The target is a metallophosphoesterase from Bacillus sp. MUM 116.

Target sequence: MMIDPNQIFEQSKDVIVSNMGQEKVMLSIANGRYYNLGELGGDIWELLCEPKTINQLISELLEVYDVDRVQCEQQVSTFLRHLFEEQLIKFS

Starting antibody Fv, numbered sequentially along each chain: VH: QVQLQESGAELMKPGASVKLSCKTSGYSINDLIIEWLKQRPGHGLEWVGEIDQFFNTIKYNEKFKGRATFTADTSSNMAYMQLSSLTTEDSAIYYCARKPLFSINFIDYWGQGTSVTVSS VL: DIVMTQSPSSLSVSAGEKVTLSCKSSQSLLLEGIPINALAWYQQKPGQAPKLLIYGASTRYSGVPDRFTGSGSGTDFTLTISSVQAEDLAVYYCQNTGGSPYTFGAGTKLELK

Modelled complex:
């Protein structure tokens, strides 16, 4: 799925988040399922506490992580697609 | 079906390096986390670390950091562990195993194990 | 590191008996706000790789017989085998799955006789 750079994403409601070490685990009440987002996925989730575009997410991650921009774009895009498919995020 | 096929037994001398391989089938290694584990007789199981090709991250148990190196080749569905500066304490069976992405953190498929013997 | 302590180190029982294996963690494995304990149980039969039995402290993995039950919460966990069968001869390991390093207990060896 190609992500529209102007599309704003926001967290779905009715989720409970807990820390497991440095990883984040979610319970989706709507899906009745548990999701381990891991460390990086947990950080992306926290950034989505405010609705954001993919470019805003990438820019904020690059301020914290010393990683290649192309790699960051690929990782964020793939992760957002997964969250959207699982209905954990939505279009705002 | 998911399978992990590990390389064959290794006989090594102290101070050498060994490179173990793990071929996955049934899934791309980009869709799972490869766990590496060590089992010495009488010492149970020890987590060596993991390589996550989905997020391109690697974690090492501090006991092995600096000596263990994980790599992967996605085109061949191969994962590798290199262990350097071998001692007799590294004689063990080494497993590669699968940890599914995004599910509750567990190891559901294990390779058959590779025996590494380090002798003087 | 989270230390996982298993007891007993070994036991010998007759087929059909109920057995209870203990696993204790040095830190709570219960997630805050989510009713899941980050603990797994594995079975390793002689000459074989380990096999997953239980995850989340109490959820049976697919294909695991009903006689295996995981229970407990926080720091104290139990694997119960309600009626031991000959094929249950194995070493049983618990594992911290809540934070790296993902440490294992030393194992409990189950012998049948």
């Amino acid at each position: 799925m190609m992500i529209d750079p102007n599309q704003i994403f926001e967290q779905s409601k009715d989720v409970i988040v807990s820390n497991m070490g440095q990883e984040k685990v979610m319970l989706s009440i709507a899906n009745g399922r548990y999701y381990n987002l891991g460390e990086l996925g947990g950080d992306i989730w926290e950034l989505l506490c405010e609705p954001k575009t993919i470019n805003q997410l990438i820019s904020e991650l690059l301020e914290v992580y010393d990683v290649d921009r192309v790699q960051c774009e690929q990782q964020v895009s793939t992760f957002l697609r997964h969250l959207f498919e699982e209905q954990l995020i939505k279009f705002s | 079906q998911v399978q992990l096929q590990e390389s064959g037994a290794e006989l090594m001398k102290p101070g050498a390096s060994v490179k173990l391989s793990c071929k996955t089938s049934g899934y791309s290694i980009n869709d799972l986390i490869i766990e590496w584990l060590k089992q010495r007789p009488g010492h149970g199981l020890e987590w060596v670390g993991e390589i996550d090709q989905f997020f391109n991250t690697i974690k090492y148990n501090e006991k092995f950091k600096g000596r263990a190196t994980f790599t992967a080749d996605t085109s061949s569905n191969m994962a590798y562990m290199q262990l350097s500066s071998l001692t007799t304490e590294d004689s063990a069976i080494y497993y590669c195993a699968r940890k599914p992405l995004f599910s509750i953190n567990f190891i559901d498929y294990w390779g058959q194990g590779t025996s590494v013997t380090v002798s003087s | 590191d989270i230390v996982m302590t298993q007891s007993p180190s070994s036991l010998s029982v007759s087929a059909g008996e109920k057995v209870t294996l203990s696993c204790k963690s040095s830190q709570s494995l219960l997630l805050e706000g989510i009713p899941i304990n980050a603990l797994a149980w594995y079975q390793q039969k002689p000459g074989q790789a380990p096999k997953l039995l239980i995850y989340g402290a109490s959820t049976r993995y697919s294909g695991v017989p009903d006689r295996f039950t995981g229970s407990g919460s926080g720091t104290d966990f139990t694997l119960t085998i309600s009626s031991v069968q000959a094929e249950d001869l194995a070493v049983y390991y618990c594992q911290n799955t809540g934070g790296s390093p993902y440490t294992f207990g030393a194992g409990t060896k189950l012998e049948l006789k």

All structures here, and all verdicts on whether a substitution helps, harms or preserves binding, are computed rather than measured.

## Design 1: Heavy 101 and 102

What does heavy L101I + F102L do in CDR-H3? It is predicted to weaken binding. Heavy 101 has no steady contact with either side chain. Heavy Leu102 keeps phenylalanine's backbone hydrogen bond to target Asn36 and its packing on the helical Phe79 and His82, and adds Leu37. Light Tyr102, however, loses its hydrogen bond to target Glu23. Neither substitution is kept.

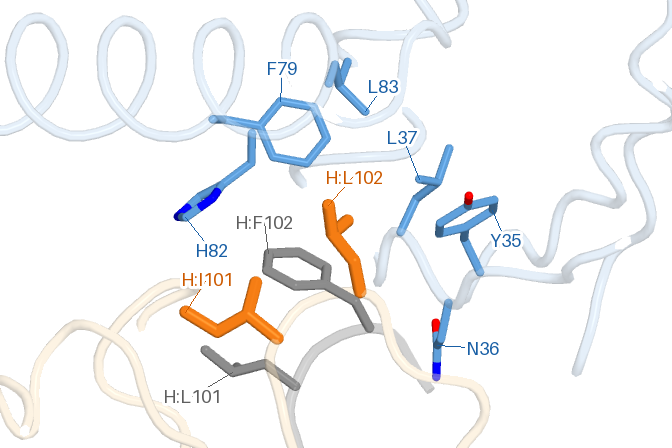
Heavy L101I + F102L near target Asn36, Phe79 and His82, with old side chains gray, new ones orange and target residues blue. The close-ups each come from a single predicted structure, whose polar contacts are dashed; the text counts only contacts that most of the models share.

## Design 2: Heavy 101 and light 36

What about heavy L101I + light I36L? Predicted affinity is higher, making this the best design so far. Light 36, in CDR-L1, rests on target Tyr34 before and after, and heavy 101 still lacks a steady partner. The contacts do not explain the gain, especially as the bond from light Tyr102 to target Glu23 disappears here too.

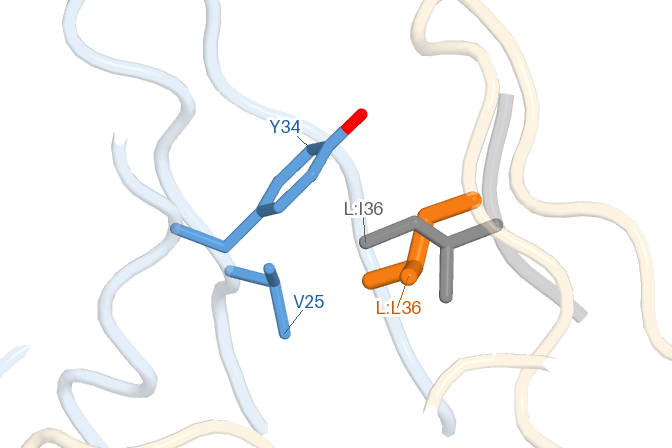
Light I36L beside target Val25 and Tyr34.

## Design 3: Heavy 103 and light 36

How does heavy S103M + light L36I compare? The pair is predicted to destabilize the complex and is dropped. Methionine, like serine, only grazes target Asn36, so its longer hydrophobic chain finds little use. Light Ile36 still meets target Tyr34, but neighboring light Pro35 loses its backbone hydrogen bond to that residue, a possible cost.

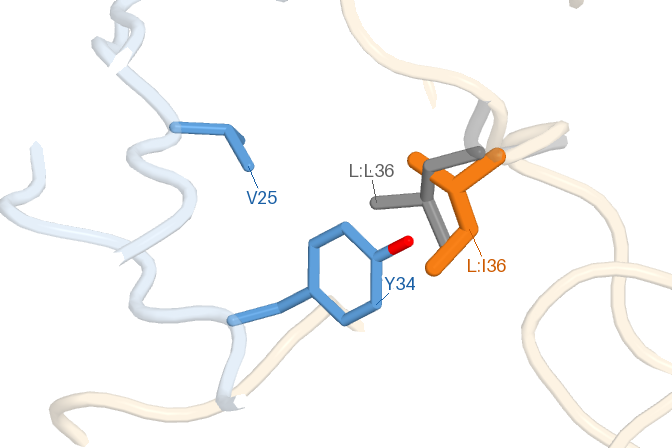
Light L36I beside target Val25 and Tyr34.

## Design 4: Heavy 54 and light 97

Does heavy F54L + light T97I change the picture? It is predicted to strengthen binding, and both substitutions carry forward. In CDR-H2, heavy Leu54 keeps the backbone hydrogen bond to target Gln75 and the contact with Thr78, but gives up Phe79 and His82. Heavy Asp31 and Ile101 now engage target His82, and heavy Phe55 reaches Ile44, so the smaller side chain may let its neighbors settle against the helices. Light 97 only brushes target Met20 either way.

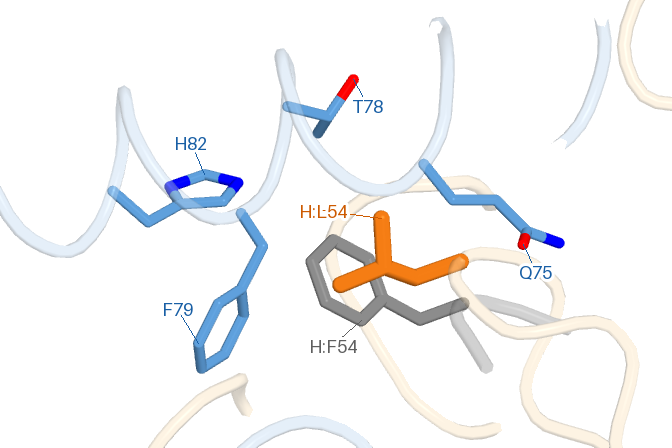
Heavy F54L with target Gln75, Thr78, Phe79 and His82.

## Design 5: Heavy 102 and light 97

What follows from heavy F102I + light I97L? Predicted affinity is much lower, so both are discarded. Heavy Ile102 touches the same target residues as phenylalanine, and light 97 stays marginal. Heavy Asn105 does lose its hydrogen bond to target Glu23. Isoleucine branches close to the backbone and might strain CDR-H3, but the contacts scarcely account for so large a drop.

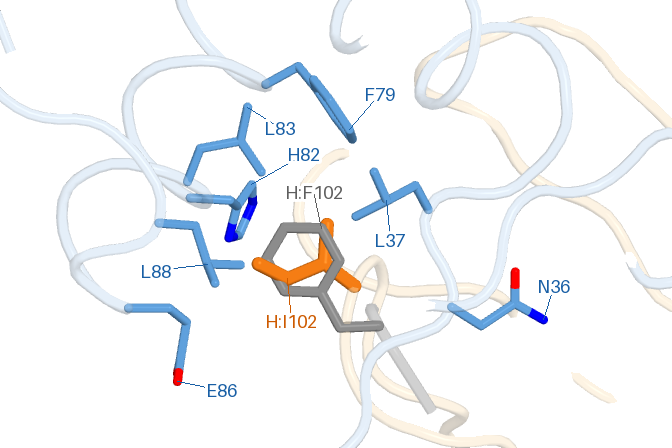
Heavy F102I among target Asn36, Leu37, Phe79, His82 and Leu83.

## Design 6: Heavy 102 and 103, light 35

How does the model judge heavy F102T + S103Q + light P35K? It finds this design far less likely to bind, and none of it is kept. Small, polar heavy Thr102 loses target Leu37, Phe79 and Leu83 along with the backbone bond to Asn36, probably leaving a hydrophobic pocket underfilled. Heavy Gln103 merely skims the target strand, and light Lys35 lacks proline's backbone bond to target Tyr34.

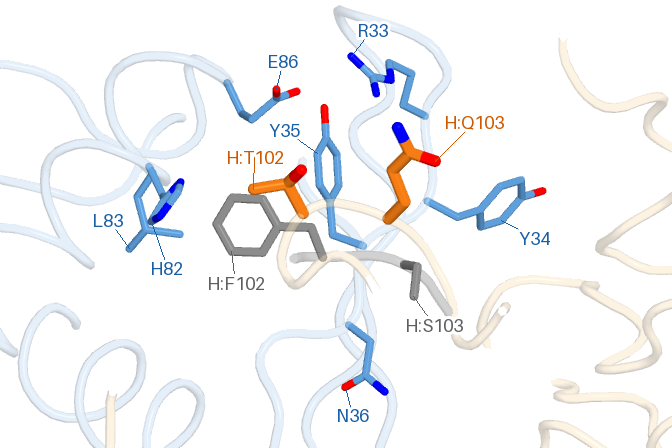
Heavy F102T + S103Q near target Tyr35, Asn36, His82 and Glu86.

## Design 7: Heavy 56 and 102, light 38

What comes of heavy N56Y + F102Y + light A38P? Binding is predicted to weaken, and the design is set aside. Heavy Tyr56 gains packing on target Gln71, and light Pro38 on Met20. Heavy Tyr102, though, retains only target Phe79 and His82 and loses the Asn36 backbone bond. Its hydroxyl may be awkward to bury among the target's leucines.

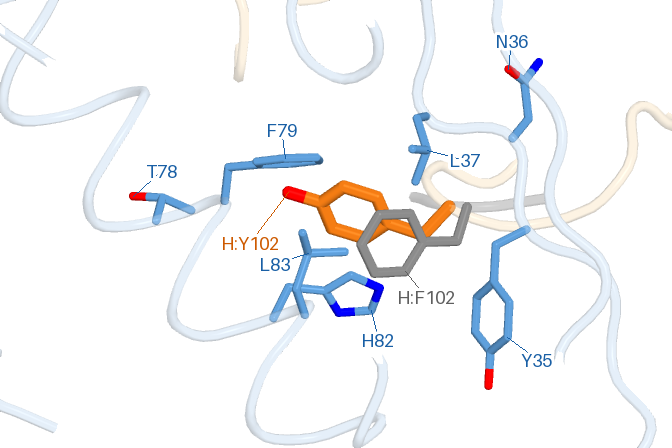
Heavy F102Y near target Asn36, Leu37, Phe79 and His82.

## Design 8: Light 33 and 98

What happens when two glycines are replaced, in light G33N + G98F? Predicted affinity is essentially unchanged, and the best design so far stands. Both glycines hardly touch the target. Light Asn33 forms hydrogen bonds with target Val17 and Ser18, and light Phe98, in CDR-L3, packs on Met20. The cost of displacing water or constraining the loops may offset these additions.

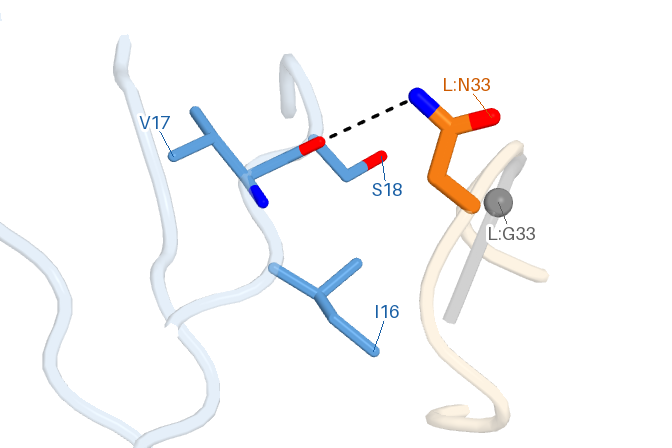
Light G33N beside target Ile16, Val17 and Ser18.

## Design 9: Heavy 105 and light 36

Where does heavy N105S + light L36H lead? It is predicted to destabilize the complex and goes no further. Heavy Asn105 hydrogen-bonds to target Glu23 and Asn36, whereas the shorter serine holds neither. Heavy Glu50 also ends up near target Glu23, bringing two negative charges together. Light His36 still lies on target Tyr34, so the polar changes are the more visible explanation.

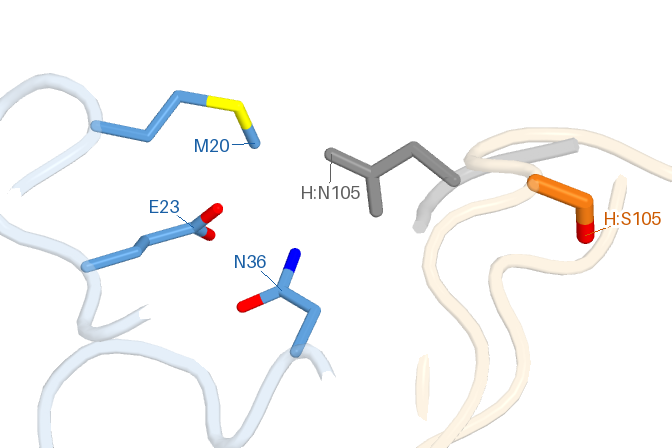
Heavy N105S near target Met20, Glu23 and Asn36.

## Design 10: Heavy 105 and light 35

And what of two aromatic rings, heavy N105W + light P35Y? Predicted affinity falls sharply, and neither is retained. Heavy Trp105 packs on target Val25 and Asn36 but forfeits asparagine's hydrogen bonds. Light Tyr35 loses proline's backbone bond to target Tyr34, although light Ile34 picks one up. Bulk appears a poor replacement for these polar contacts.

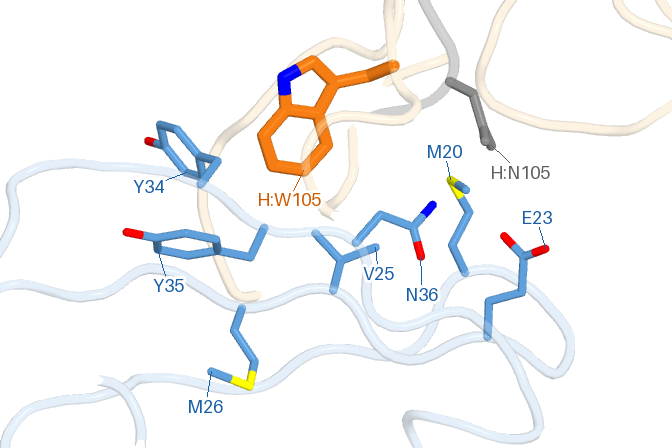
Heavy N105W among target Glu23, Val25 and Asn36.

## Design 11: Heavy 54 and light 35

What is the effect of heavy L54F + light P35N? The model finds binding less likely, so both are dropped. Light Asn35 preserves the backbone bond to target Tyr34. Heavy Phe54 reclaims target Phe79 and His82, while heavy Asp31 loses its bond to His82 and heavy Phe55 leaves Ile44. This mirrors design 4 and supports the idea that the ring displaces its neighbors.

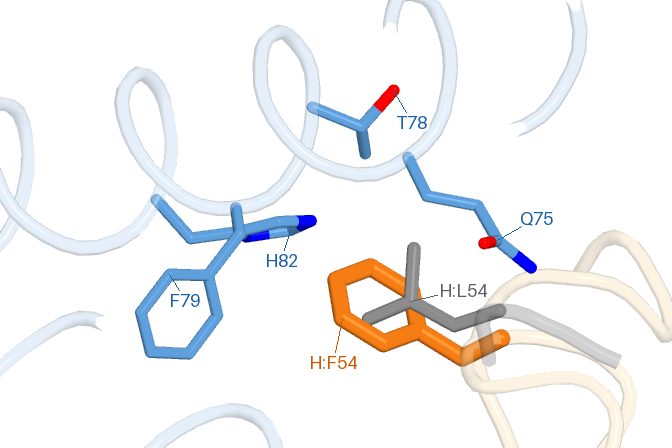
Heavy L54F with target Gln75, Thr78, Phe79 and His82.

## Design 12: Heavy 32 and 102, light 98

How does heavy L32V + F102L + light G98F fare? It is predicted to stabilize the complex and becomes the best design so far. Heavy Leu102 keeps the Asn36 backbone bond and all of phenylalanine's target partners except Glu86. Heavy Ile101 reaches target Phe79, heavy Asp31 forms a salt bridge with Arg81, and light Phe98 covers Met20. Heavy 32 has no steady target contact. F102L and G98F each appeared earlier without a gain, so the combination or its surroundings probably matter.

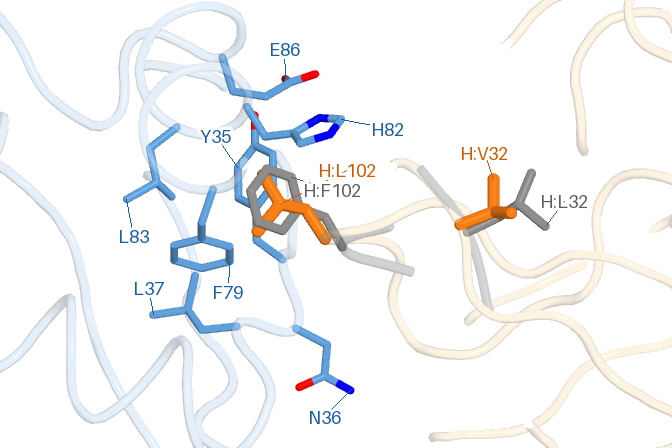
Heavy L32V + F102L, with target Asn36, Leu37, Phe79, His82 and Leu83.

## Design 13: Heavy 31 and 102, light 98

What does heavy D31S + L102I + light F98L bring? Binding is predicted to be much weaker, and nothing carries forward. In CDR-H1, heavy Ser31 loses aspartate's salt bridge to target Arg81 and hydrogen bond to His82. Light Leu98 still contacts target Met20. Heavy Ile102 keeps most pocket contacts, yet both designs containing it fare badly, hinting that side-chain shape matters beyond hydrophobicity.

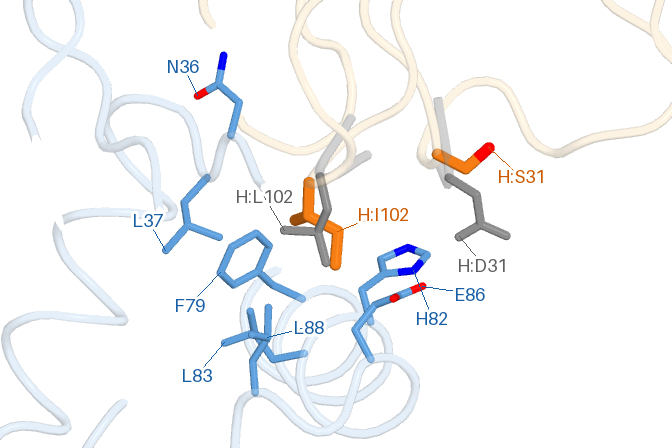
Heavy D31S + L102I, with target Asn36, Phe79, His82 and Leu83.

## Design 14: Light 31 and 38

How does CDR-L1 respond to light L31H + A38L? Predicted affinity rises, giving a new best design so far. Light His31 preserves leucine's packing on target Met20 and Val25, and its ring nitrogen allows a hydrogen bond to the Asn19 backbone. Light Leu38 packs against target Met20, which alanine hardly reached. Heavy Ser103 also gains a backbone bond to target Asn36. Either substitution, or both, could be responsible.

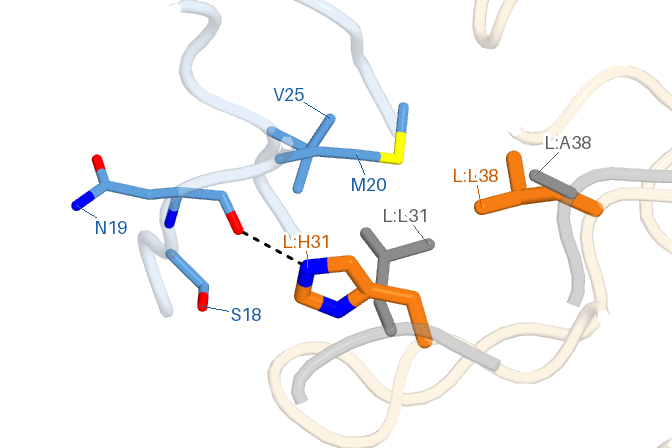
Light L31H + A38L around target Asn19, Met20 and Val25.

## Design 15: Heavy 31 and light 34

What results from heavy D31S + light I34Y? By the model, this design is less likely to bind, and it is discarded. Light Tyr34 keeps most of isoleucine's packing and adds hydrogen bonds to the backbone of target Ile16, Ser18 and Val25. But heavy Ser31 again lets go of target His82, while heavy Ser103 and Ile104 lose contacts with Asn36. Those losses may outweigh the new bonds.

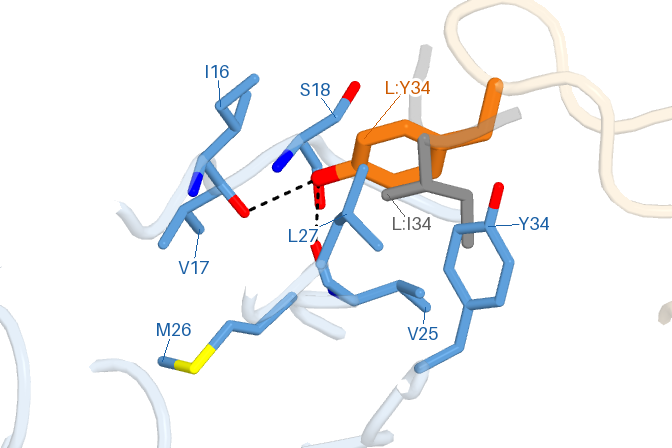
Light I34Y among target Ile16, Ser18, Val25 and Tyr34.

## Design 16: Light 36 and 38

Does light L36I + L38M make a difference? Predicted binding stays about level, and the leucines remain. Light 36 still rests on target Tyr34, and light 38 on Met20. These patches seem to accept similarly sized hydrophobic side chains, which cautions against blaming L36I alone for design 3.

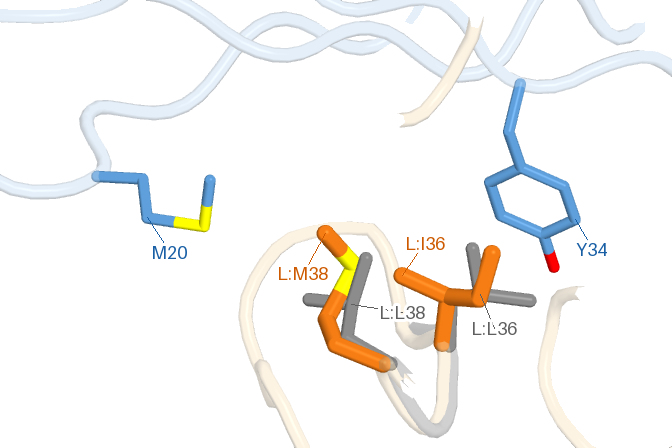
Light L36I + L38M beside target Met20 and Tyr34.

## Design 17: Heavy 32 and 102, light 31

What if three starting residues return, through heavy V32L + L102F + light H31L? The complex is predicted to be strongly destabilized, so none is restored. Light Leu31 cannot make histidine's bond to target Asn19, and heavy 32 still has no steady contact. Heavy Phe102 adds target Tyr35 and Glu86, but heavy Ile101, Ser103 and Ile104 each lose a contact. The larger residue may gain at its neighbors' expense.

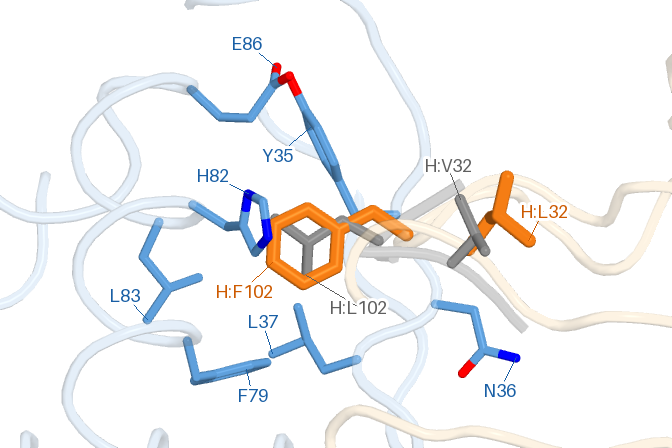
Heavy V32L + L102F, with target Tyr35, Asn36, Phe79 and Glu86.

## Design 18: Heavy 102 and 103, light 36

How does heavy L102F + S103R + light L36A turn out? Predicted affinity is lower, and the design is not kept. Heavy Arg103 packs on target Arg33 and Tyr35, but loses serine's backbone bond to Asn36 and brings two positive charges together. Heavy Phe102 misses target Leu83, and heavy Phe55 and Ile101 both leave Phe79. Light Ala36 still touches target Tyr34, with less surface to offer.

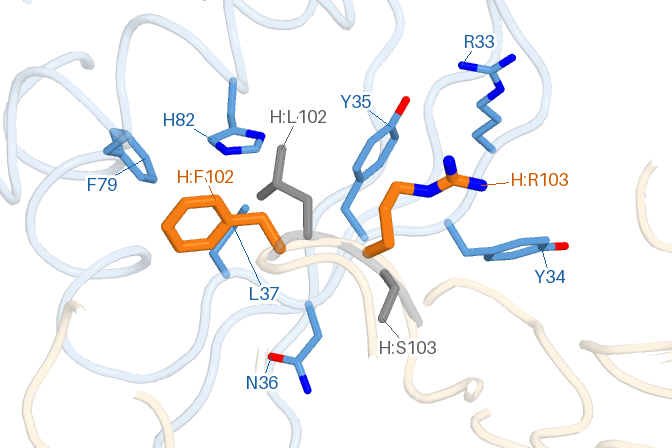
Heavy L102F + S103R near target Arg33, Tyr35, Asn36 and Phe79.

## What the predictions favor

The best overall is design 14, predicted to bind far more strongly than the start. It carries heavy L32V + F54L + L101I + F102L and light L31H + I36L + A38L + T97I + G98F.

Final sequence: VH: QVQLQESGAELMKPGASVKLSCKTSGYSINDVIIEWLKQRPGHGLEWVGEIDQLFNTIKYNEKFKGRATFTADTSSNMAYMQLSSLTTEDSAIYYCARKPILSINFIDYWGQGTSVTVSS VL: DIVMTQSPSSLSVSAGEKVTLSCKSSQSLLHEGIPLNLLAWYQQKPGQAPKLLIYGASTRYSGVPDRFTGSGSGTDFTLTISSVQAEDLAVYYCQNIFGSPYTFGAGTKLELK

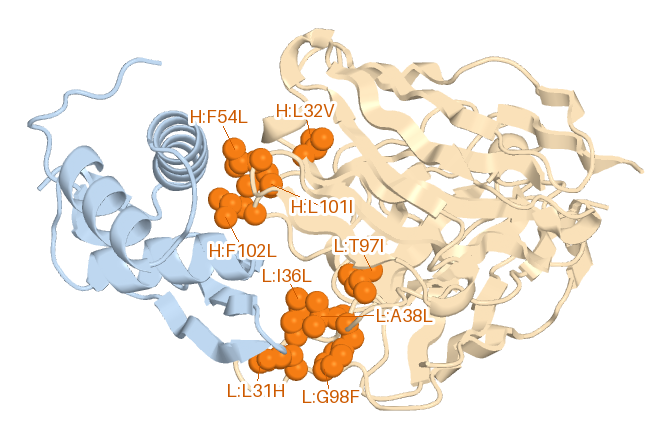
The final complex, with the target pale blue, the binder pale orange and side chains that differ from the start as orange spheres.

Because substitutions always came in groups, individual preferences are inferences. On the target's helices, the predictions favor closely fitting hydrophobic residues: heavy Leu54 on Gln75 and Thr78, heavy Phe55 on Leu40, Ile44 and Phe79, and heavy Ile101 on Phe79 and His82. Heavy 102 fills the pocket formed by target Leu37, Phe79, His82 and Leu83. Leucine suits it in the final setting, though not in design 1.

On the strands, they favor hydrophobic light 34, 36 and 38 over target Val25, Tyr34 and Met20, with light His31 combining packing and a bond to Asn19. The polar links worth preserving are heavy Asp31 to target His82, heavy Lys59 to Glu23, heavy Leu102, Ser103 and Asn105 to Asn36, and the backbone of light Pro35 to Tyr34.

The predictions argue against isoleucine, threonine or tyrosine at heavy 102, phenylalanine at heavy 54, replacing heavy Asp31 or Asn105, and placing like charges near target Glu23 or Arg33. Above all, they favor side chains that fit while leaving their neighbors' contacts intact.